# A Minibinder for Penicillin-Binding Protein Activator LpoB

The target was penicillin-binding protein activator LpoB from Planctomycetota.

Target sequence: MDRPSIRHGMVLLTALAILTTPFFGCQSVLLTAMYLIKGTDIEPEYKGLKAKKVAVVCRPLVSLEYRNANVGRDLAKEINRLLQERVPKIKTVDDRKVAQWLDENTWDEYVEVGRAMKADMIVGVDLENFSILEGQTLYQGKANASIRLYDCKTGEVVFEKTLPRSVYPPNVPIPASDRTEPAFRREFVRVLADQIARHFYAHDPYADMAMDARALDK

Starting binder sequence: DREALLRRLRFLQNEQVIVYNIRQERRRANAGSGDDEEDREDARLYGRAMRLLMRRIQRIRRKLAQ

Computed backbone of the complex, before any changes:
Amino acid sequence: MDRPSIRHGMVLLTALAILTTPFFGCQSVLLTAMYLIKGTDIEPEYKGLKAKKVAVVCRPLVSLEYRNANVGRDLAKEINRLLQERVPKIKTVDDRKVAQWLDENTWDEYVEVGRAMKADMIVGVDLENFSILEGQTLYQGKANASIRLYDCKTGEVVFEKTLPRSVYPPNVPIPASDRTEPAFRREFVRVLADQIARHFYAHDPYADMAMDARALDK
Amino acid sequence: DREALLRRLRFLQNEQVIVYNIRQERRRANAGSGDDEEDREDARLYGRAMRLLMRRIQRIRRKLAQ
């Protein structure tokens, strides 16, 4: 029989739970306590973009780009914006210059594009799935993406990650009566771009916990 | 490596099939609604997608011939 009343403060249970227990429910308390005690930002998984000239290219499957016009360009533009805003001293190649070059040239490898842009590094994003409809009357964004970062001088991959499937909103789809399709698409592209670009700048790992509520905010 | 090139080739050929099937579905939908402007725009996008796939396929075939 458990002890239902605990007269001790939440602080003791929180500290112990961080170190010792995988109980359901306690995870929410632990995350909240850590937020209050230590601040929320974590370091980027890759720090080497600081002060570099960087190009961004998103390569959707051709069938995916045909289904969803400009998805690669729109995603690359938003990633580019986030890197420019959040990575110290980065010099991003103008996304329109990159897009024009991609339209005018045949290429196989991301490094070819990075070298054509005279970049130090190129962020290559493979996009294998992108959809925004859940049935006929609901919006829920779903995407599969992976990142490869190349050093353009050496041609080597210096950072690589396959992301978990992105779902936005994570739990509760949005009725089509509450959003237009273009507006929801822009929301999802912004969310997806942040999930990708955050590997390169400090970010709040817990911002996603309120994502359903934020998605419904007028 | 040759095996990687052959896998990429077959992947791109499958992409052509997928793009073709999407185009046929959209042609039927546009014919049903009578939206000729939407169908002309779709035909342009379809042609662009297929030309891109063909260029990539041809590049791989040239590498395989070396």
């Amino acid at each position: 029989m458990d002890r239902p009343s605990i007269r001790h403060g939440m602080v003791l249970l929180t500290a112990l739970a961080i170190l010792t227990t995988p109980f359901f429910g306690c995870q929410s308390v632990l995350l909240t306590a850590m937020y209050l005690i230590k601040g929320t930002d974590i370091e980027p998984e890759y720090k080497g973009l600081k002060a570099k000239k960087v190009a961004v290219v998103c390569r959707p499957l051709v069938s995916l780009e045909y289904r969803n016009a400009n998805v690669g360009r729109d995603l690359a533009k938003e990633i580019n914006r986030l890197l420019q805003e959040r990575v110290p001293k980065i010099k991003t190649v103008d996304d329109r210059k990159v897009a024009q070059w991609l339209d005018e040239n045949t290429w196989d490898e991301y490094v070819e594009v990075g070298r054509a842009m005279k970049a130090d590094m190129i962020v290559g994003v493979d996009l294998e799935n992108f959809s925004i409809l859940e049935g006929q009357t609901l919006y829920q964004g779903k995407a599969n993406a992976s990142i490869r970062l190349y050093d353009c001088k050496t041609g080597e991959v210096v950072f690589e990650k396959t992301l978990p499937r992105s779902v936005y909103p994570p739990n509760v789809p949005i009725p089509a009566s509450d959003r237009t399709e273009p507006a929801f698409r822009r929301e999802f592209v912004r969310v997806l771009a942040d999930q990708i670009a955050r590997h390169f700048y400090a970010h709040d790992p817990y911002a996603d916990m309120a994502m359903d509520a934020r998605a419904l905010d007028k | 490596d040759r095996e990687a090139l052959l896998r990429r080739l077959r992947f791109l050929q499958n992409e052509q099939v997928i793009v073709y099937n999407i185009r046929q579905e959209r042609r039927r939908a546009n014919a049903g609604s009578g939206d000729d402007e939407e169908d002309r725009e779709d035909a342009r996008l379809y042609g662009r997608a297929m030309r891109l796939l063909m260029r990539r396929i041809q590049r791989i075939r040239r590498k395989l011939a070396q």

All structures and binding effects were computed rather than measured, and may be mistaken.

## Design 1: Arg26→Gln

Arg26, in the binder's first helix, hydrogen-bonded to the backbone of target Tyr66 and Arg67. Relative to the starting design, Arg26→Gln greatly weakened the predicted association.

The variant could not be placed reliably on the target. Arginine offers backbone carbonyls several hydrogen-bond donors at the end of a long side chain, and glutamine probably lacked the reach. The starting sequence remained the working design.

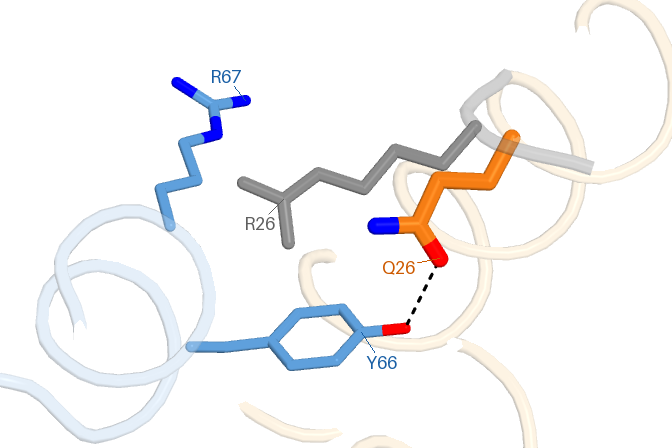
Arg26→Gln beside target Tyr66 and Arg67, with the old side chain in gray, the new one in orange and target residues in blue. Throughout, dashed lines are the polar contacts of just the one model drawn; the text follows the consensus of the predictions, so the two can differ.

## Design 2: Arg59→Lys

Binder Arg59, in the second helix, lay against target Thr106 and Asp108 and formed a salt bridge with the latter. The predicted effect of Arg59→Lys on binding was positive.

Lysine kept the salt bridge without the packing, and binder Arg55 gained its own bridge to Asp108. The slimmer cation may have left room for both residues to share the carboxylate. This variant became the working design.

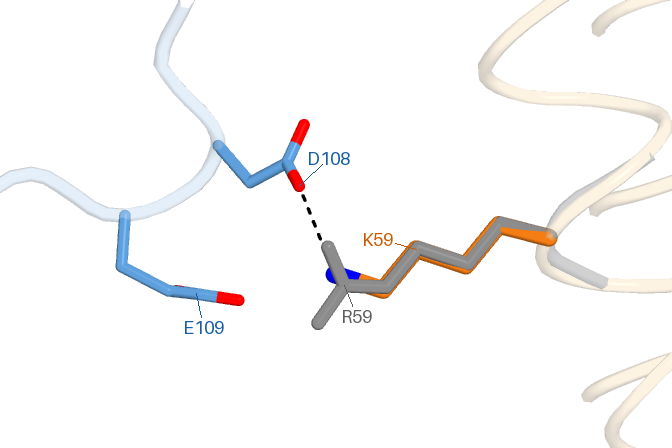
Arg59→Lys near target Asp108 and Glu109, with the old binder superimposed on the new pose.

## Design 3: Val17→Gln

Val17, in the binder's first helix, had no lasting contact with the target. Relative to the working design, Val17→Gln was predicted to favor complex formation.

Glutamine made no lasting contact either, so the interface did not explain the gain. It may have helped because it suits a helix better than β-branched valine does. The replacement was carried forward alongside Lys59.

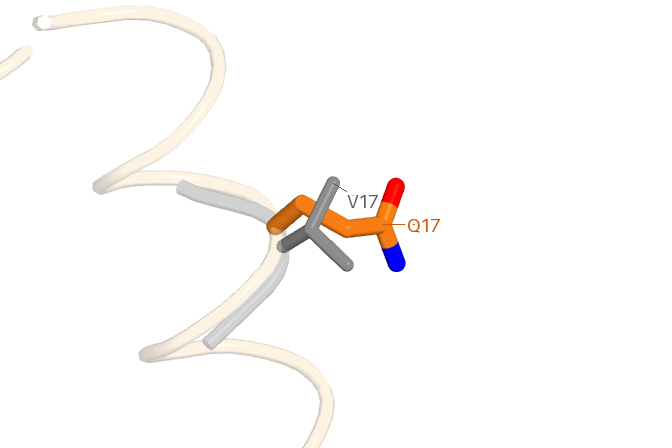
Val17→Gln, with no target residue near enough to be shown.

## Design 4: Asp42→Leu

Asp42, in the binder's second helix, rested against target Tyr66 and hydrogen-bonded to it. Against the working design, the Asp42→Leu variant lost heavily on predicted affinity.

No dependable model of the complex emerged. Leucine can lie against an aromatic ring but has no side-chain acceptor for a hydrogen bond, which suggested that the polar link mattered here. Asp42 was retained.

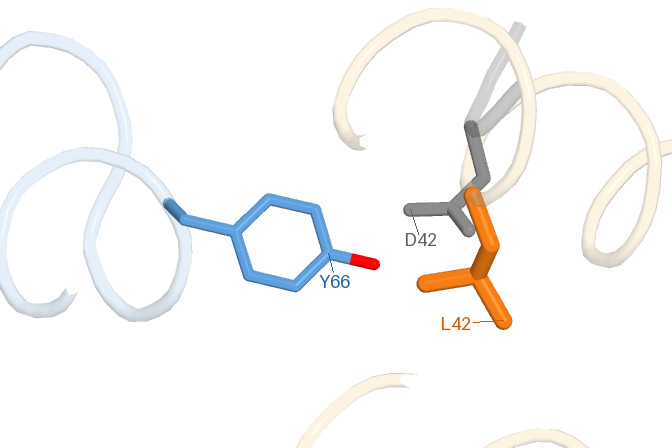
Asp42→Leu beside target Tyr66.

## Design 5: Glu15→Gln + Arg26→Glu + Leu53→Ile

In the binder's first helix, Glu15 touched target Leu61 and hydrogen-bonded to the backbone of Val62 and Ser63 and to the Ser63 side chain, while Arg26 held the backbone of target Tyr66 and Arg67. Leu53, in the second helix, met target Val62. Together, the three replacements were predicted to render the binder far less sticky toward the target.

The binding geometry became uncertain, and the loss could not be assigned to any one change. Arg26→Glu was a plausible cause, since glutamine had already fared badly there and a carboxylate cannot donate hydrogen bonds to carbonyls. None of the replacements was kept.

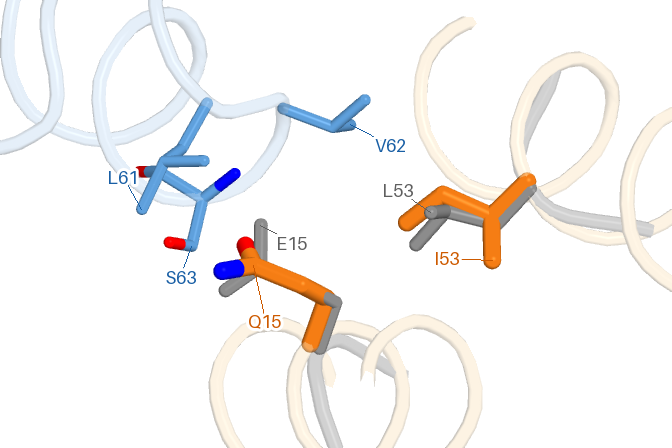
Glu15→Gln + Leu53→Ile near target Leu61, Val62 and Ser63, with the variant superimposed on the earlier design's pose.

## Design 6: Ile22→Gln

Ile22, in the binder's first helix, nestled against target Tyr66 and Arg67. Computed binding strength for the Ile22→Gln variant was much lower than for the working design.

Glutamine still met Tyr66, and binder Arg26 now leaned on that residue too, but the contact between position 22 and Arg67 was gone. A tyrosine ring and the aliphatic stem of an arginine probably suited a compact hydrocarbon better than a flexible amide. Ile22 stayed.

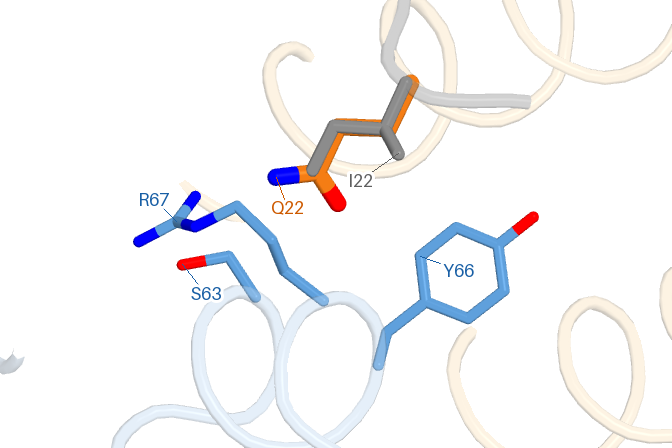
Ile22→Gln among target Ser63, Tyr66 and Arg67.

## Design 7: Arg26→Ile

Binder Arg26 supplied hydrogen bonds to the target backbone at Tyr66 and Arg67. Relative to the working design, Arg26→Ile sharply weakened the modelled association.

Isoleucine only grazed Tyr66. Farther away, binder Arg55 lost its salt bridge to target Asp108, and binder Arg8 came close to the like charge of target Arg59. Removing the backbone hydrogen bonds may therefore have let the whole binder shift. The replacement was discarded.

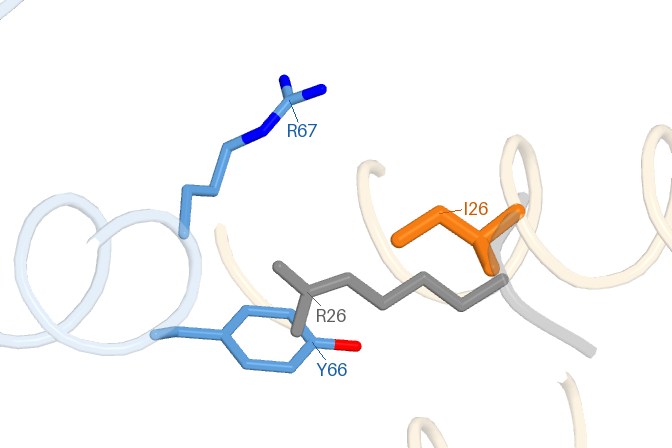
Arg26→Ile beside target Tyr66 and Arg67.

## Design 8: Val19→Ile + Asp42→Leu + Arg55→Thr

Val19, in the binder's first helix, sat against target Ser63 and Tyr66. In the second helix, Asp42 hydrogen-bonded to that tyrosine, while Arg55 touched target Thr106 and paired with Asp108. The combined effect of the three replacements on predicted binding was strongly negative.

The variant had no well-defined position on the target. Asp42→Leu alone had done the same and could have accounted for the result, so little could be learned about its companions. The working design was unchanged.

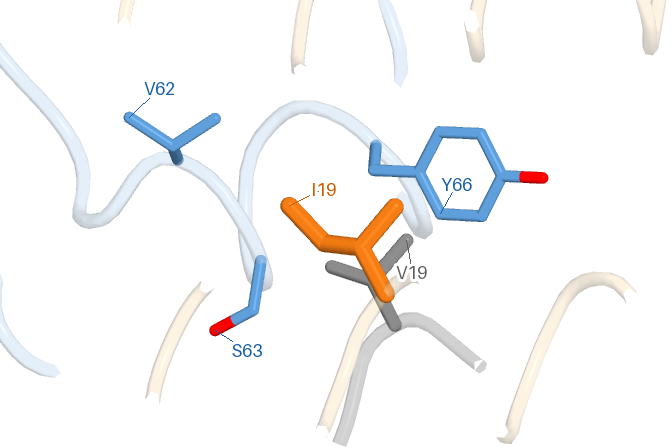
Val19→Ile among target Val62, Ser63 and Tyr66.

## Design 9: Ile18→Arg

Ile18, in the binder's first helix, lay against target Ser63. Relative to the working design, Ile18→Arg seemed to leave predicted complex formation essentially unaffected.

Arginine merely brushed Ser63, but binder Val19 gained contact with target Val62, and binder Glu25 formed a salt bridge with target Arg67. These gains may have offset the looser fit at Ser63. The replacement was not adopted.

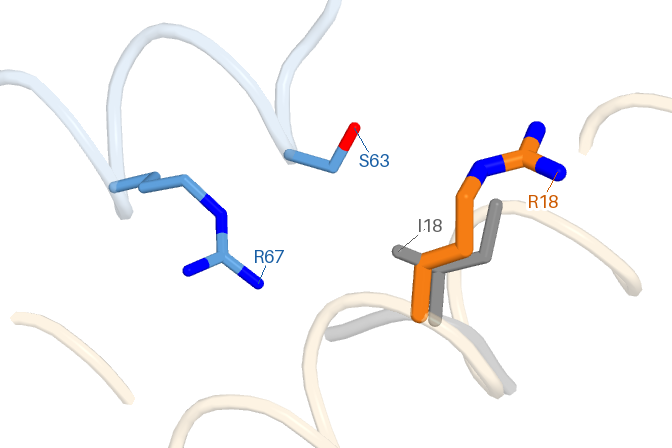
Ile18→Arg near target Ser63 and Arg67.

## Design 10: Ser33→Ala + Arg48→Lys + Leu52→Glu

Ser33, in the binder's first helix, had no persistent partner on the target. In the second helix, Arg48 formed a salt bridge with target Asp103, and Leu52 rested on target Val62. Against the working design, the variant bearing all three replacements won on predicted affinity.

The contacts did not account for this: Ala33 remained unengaged, Lys48 scarcely reached Asp103, and Glu52 only skimmed Val62. Alanine's preference for helices, or an attraction between Lys48 and Glu52 one turn apart, might have steadied the binder, but no replacement was tested alone. All three entered the working design.

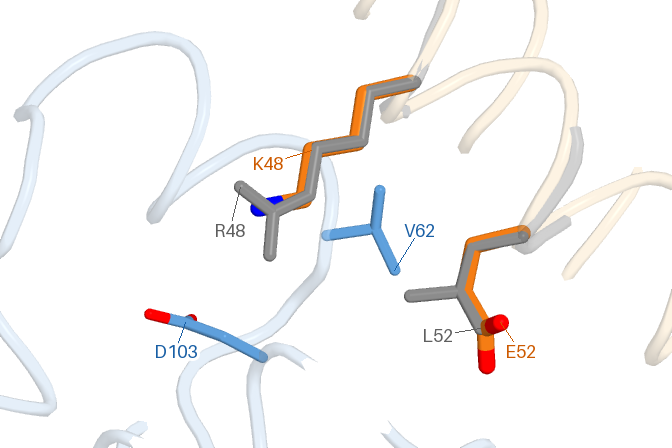
Arg48→Lys + Leu52→Glu near target Val62 and Asp103.

## Design 11: Arg28→Ala

Arg28, in the binder's first helix, made no sustained contact with the target. In the prediction, Arg28→Ala rendered the binder about as sticky as the working design.

Alanine was equally uninvolved, consistent with a position that contributed little to recognition. The working design kept Arg28.

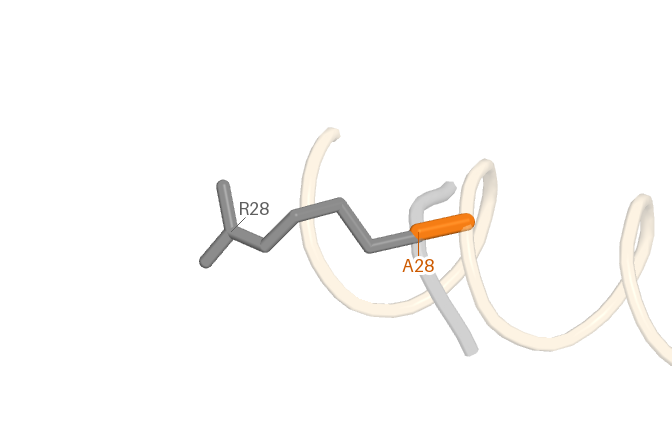
Arg28→Ala, with no target residue close enough to appear.

## Design 12: Arg55→Leu

Binder Arg55 engaged a target loop, lying against Thr106, hydrogen-bonding to the Trp107 backbone and forming a salt bridge with Asp108. Predicted binding strength for the Arg55→Leu variant was lower than for the working design.

Leucine kept only a glancing contact with Thr106. The likely cost was the loss of both charge and hydrogen-bond donors beside an acidic loop. Arg55 was retained.

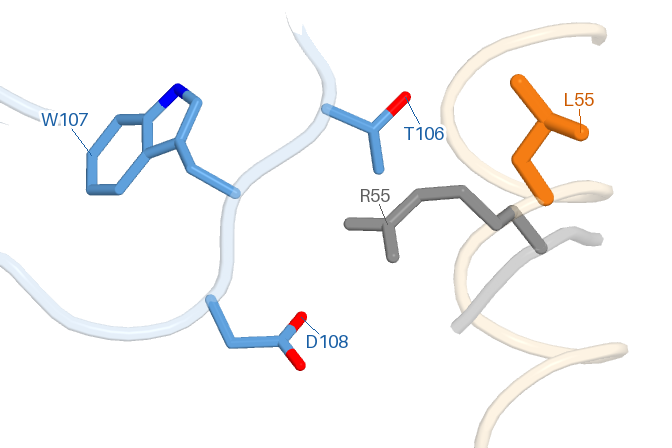
Arg55→Leu beside target Thr106, Trp107 and Asp108.

## Design 13: Val19→Leu

Binder Val19 fitted against target Ser63 and Tyr66. Relative to the working design, Val19→Leu weakened the computed association.

Leucine contacted target Val62 and Ser63 but no longer Tyr66, and binder Arg23 also lost its hold on that tyrosine. Both side chains are hydrophobic, so shape was the probable issue, with the longer one disturbing the packing around the ring. Val19 stayed.

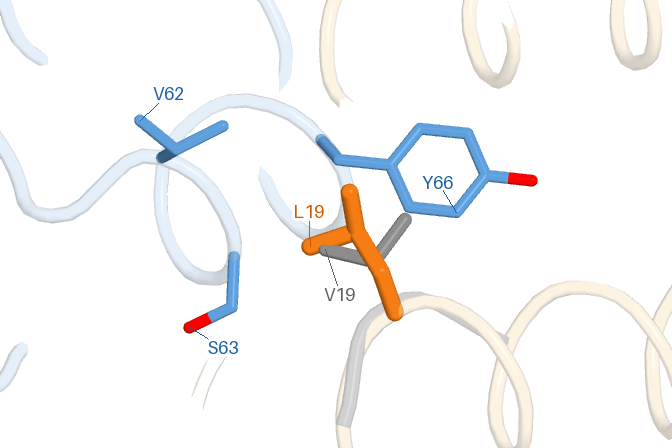
Val19→Leu among target Val62, Ser63 and Tyr66.

## Design 14: Ile18→Asp + Met50→Gln + Glu52→Leu

Binder Ile18 lay against target Ser63. In the second helix, Met50 had no regular target contact, and Glu52 just reached target Val62. The computed effect of the three replacements on binding was strongly negative.

Leu52 recovered its packing with Val62, but Asp18 hardly met Ser63, and binder Arg55 lost its packing with target Thr106. Aspartate, short and poorly suited to helices, may have been unable to stand in for isoleucine as arginine had, although the individual effects could not be separated. All three were discarded.

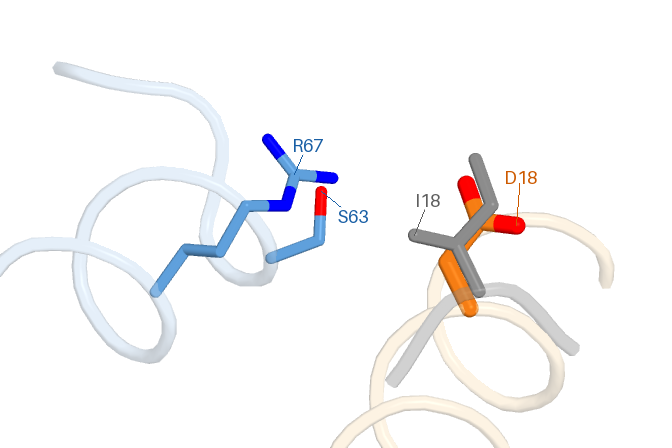
Ile18→Asp near target Ser63 and Arg67.

## Design 15: Tyr46→Glu

Tyr46, in the binder's second helix, pressed against target Tyr66. Relative to the working design, Tyr46→Glu was predicted to disfavor complex formation severely.

No trustworthy bound arrangement was found. Exchanging a broad aromatic surface for a carboxylate probably dismantled part of the cradle around the target tyrosine. Tyr46 was retained.

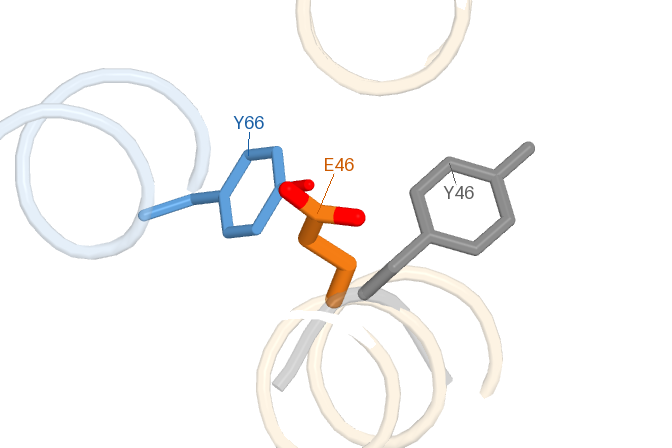
Tyr46→Glu beside target Tyr66, with the variant superimposed on the earlier design's pose.

## Val17→Gln + Ser33→Ala + Arg48→Lys + Leu52→Glu + Arg59→Lys

Design 10, which carried these five replacements, was the best overall. Its predicted binding was far better than that of the starting design, and its interface was modelled with confidence.

Final binder sequence: DREALLRRLRFLQNEQQIVYNIRQERRRANAGAGDDEEDREDARLYGKAMRELMRRIQKIRRKLAQ

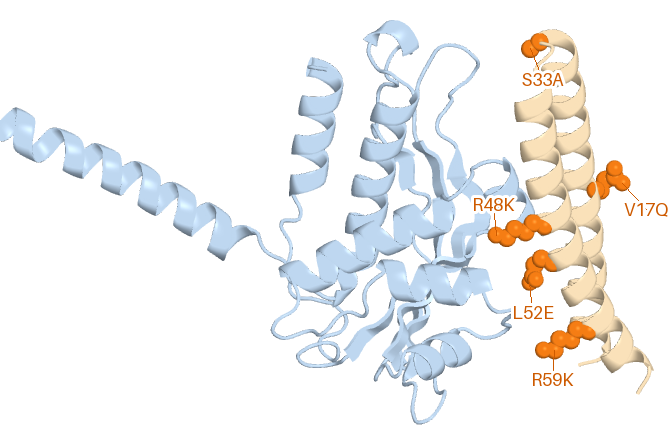
The whole final complex, with the target in pale blue, the binder in pale orange and side chains that differ from the start as orange spheres.

## What the predictions favored

The predictions favored a binder that surrounded target Tyr66 with both helices. Binder Val19, Ile22, Arg23, Leu45 and Tyr46 supplied the packing, with a small branched side chain preferred at 19, a hydrophobic one at 22 and an aromatic one at 46. Polar anchors completed the site: an acceptor, Asp42, for the tyrosine and a long donor, Arg26, for the target backbone at Tyr66 and Arg67.

Along target Leu61 to Ser63, binder Phe11, Ile18 and Leu53 provided nonpolar contact and Glu15 provided hydrogen bonds, although only position 18 was varied alone. At target Asp108, the favored arrangement was a pair of binder cations, arginine at 55 and lysine at 59.

The replacements to avoid, by these predictions, were shorter or nonpolar residues at 26, leucine at 19, 42 or 55, and glutamine at 22 or glutamate at 46. Predicted gains came instead from a conservative exchange of cations and from changes at or beyond the edge of the interface, all of which left the contacts around target Tyr66 intact.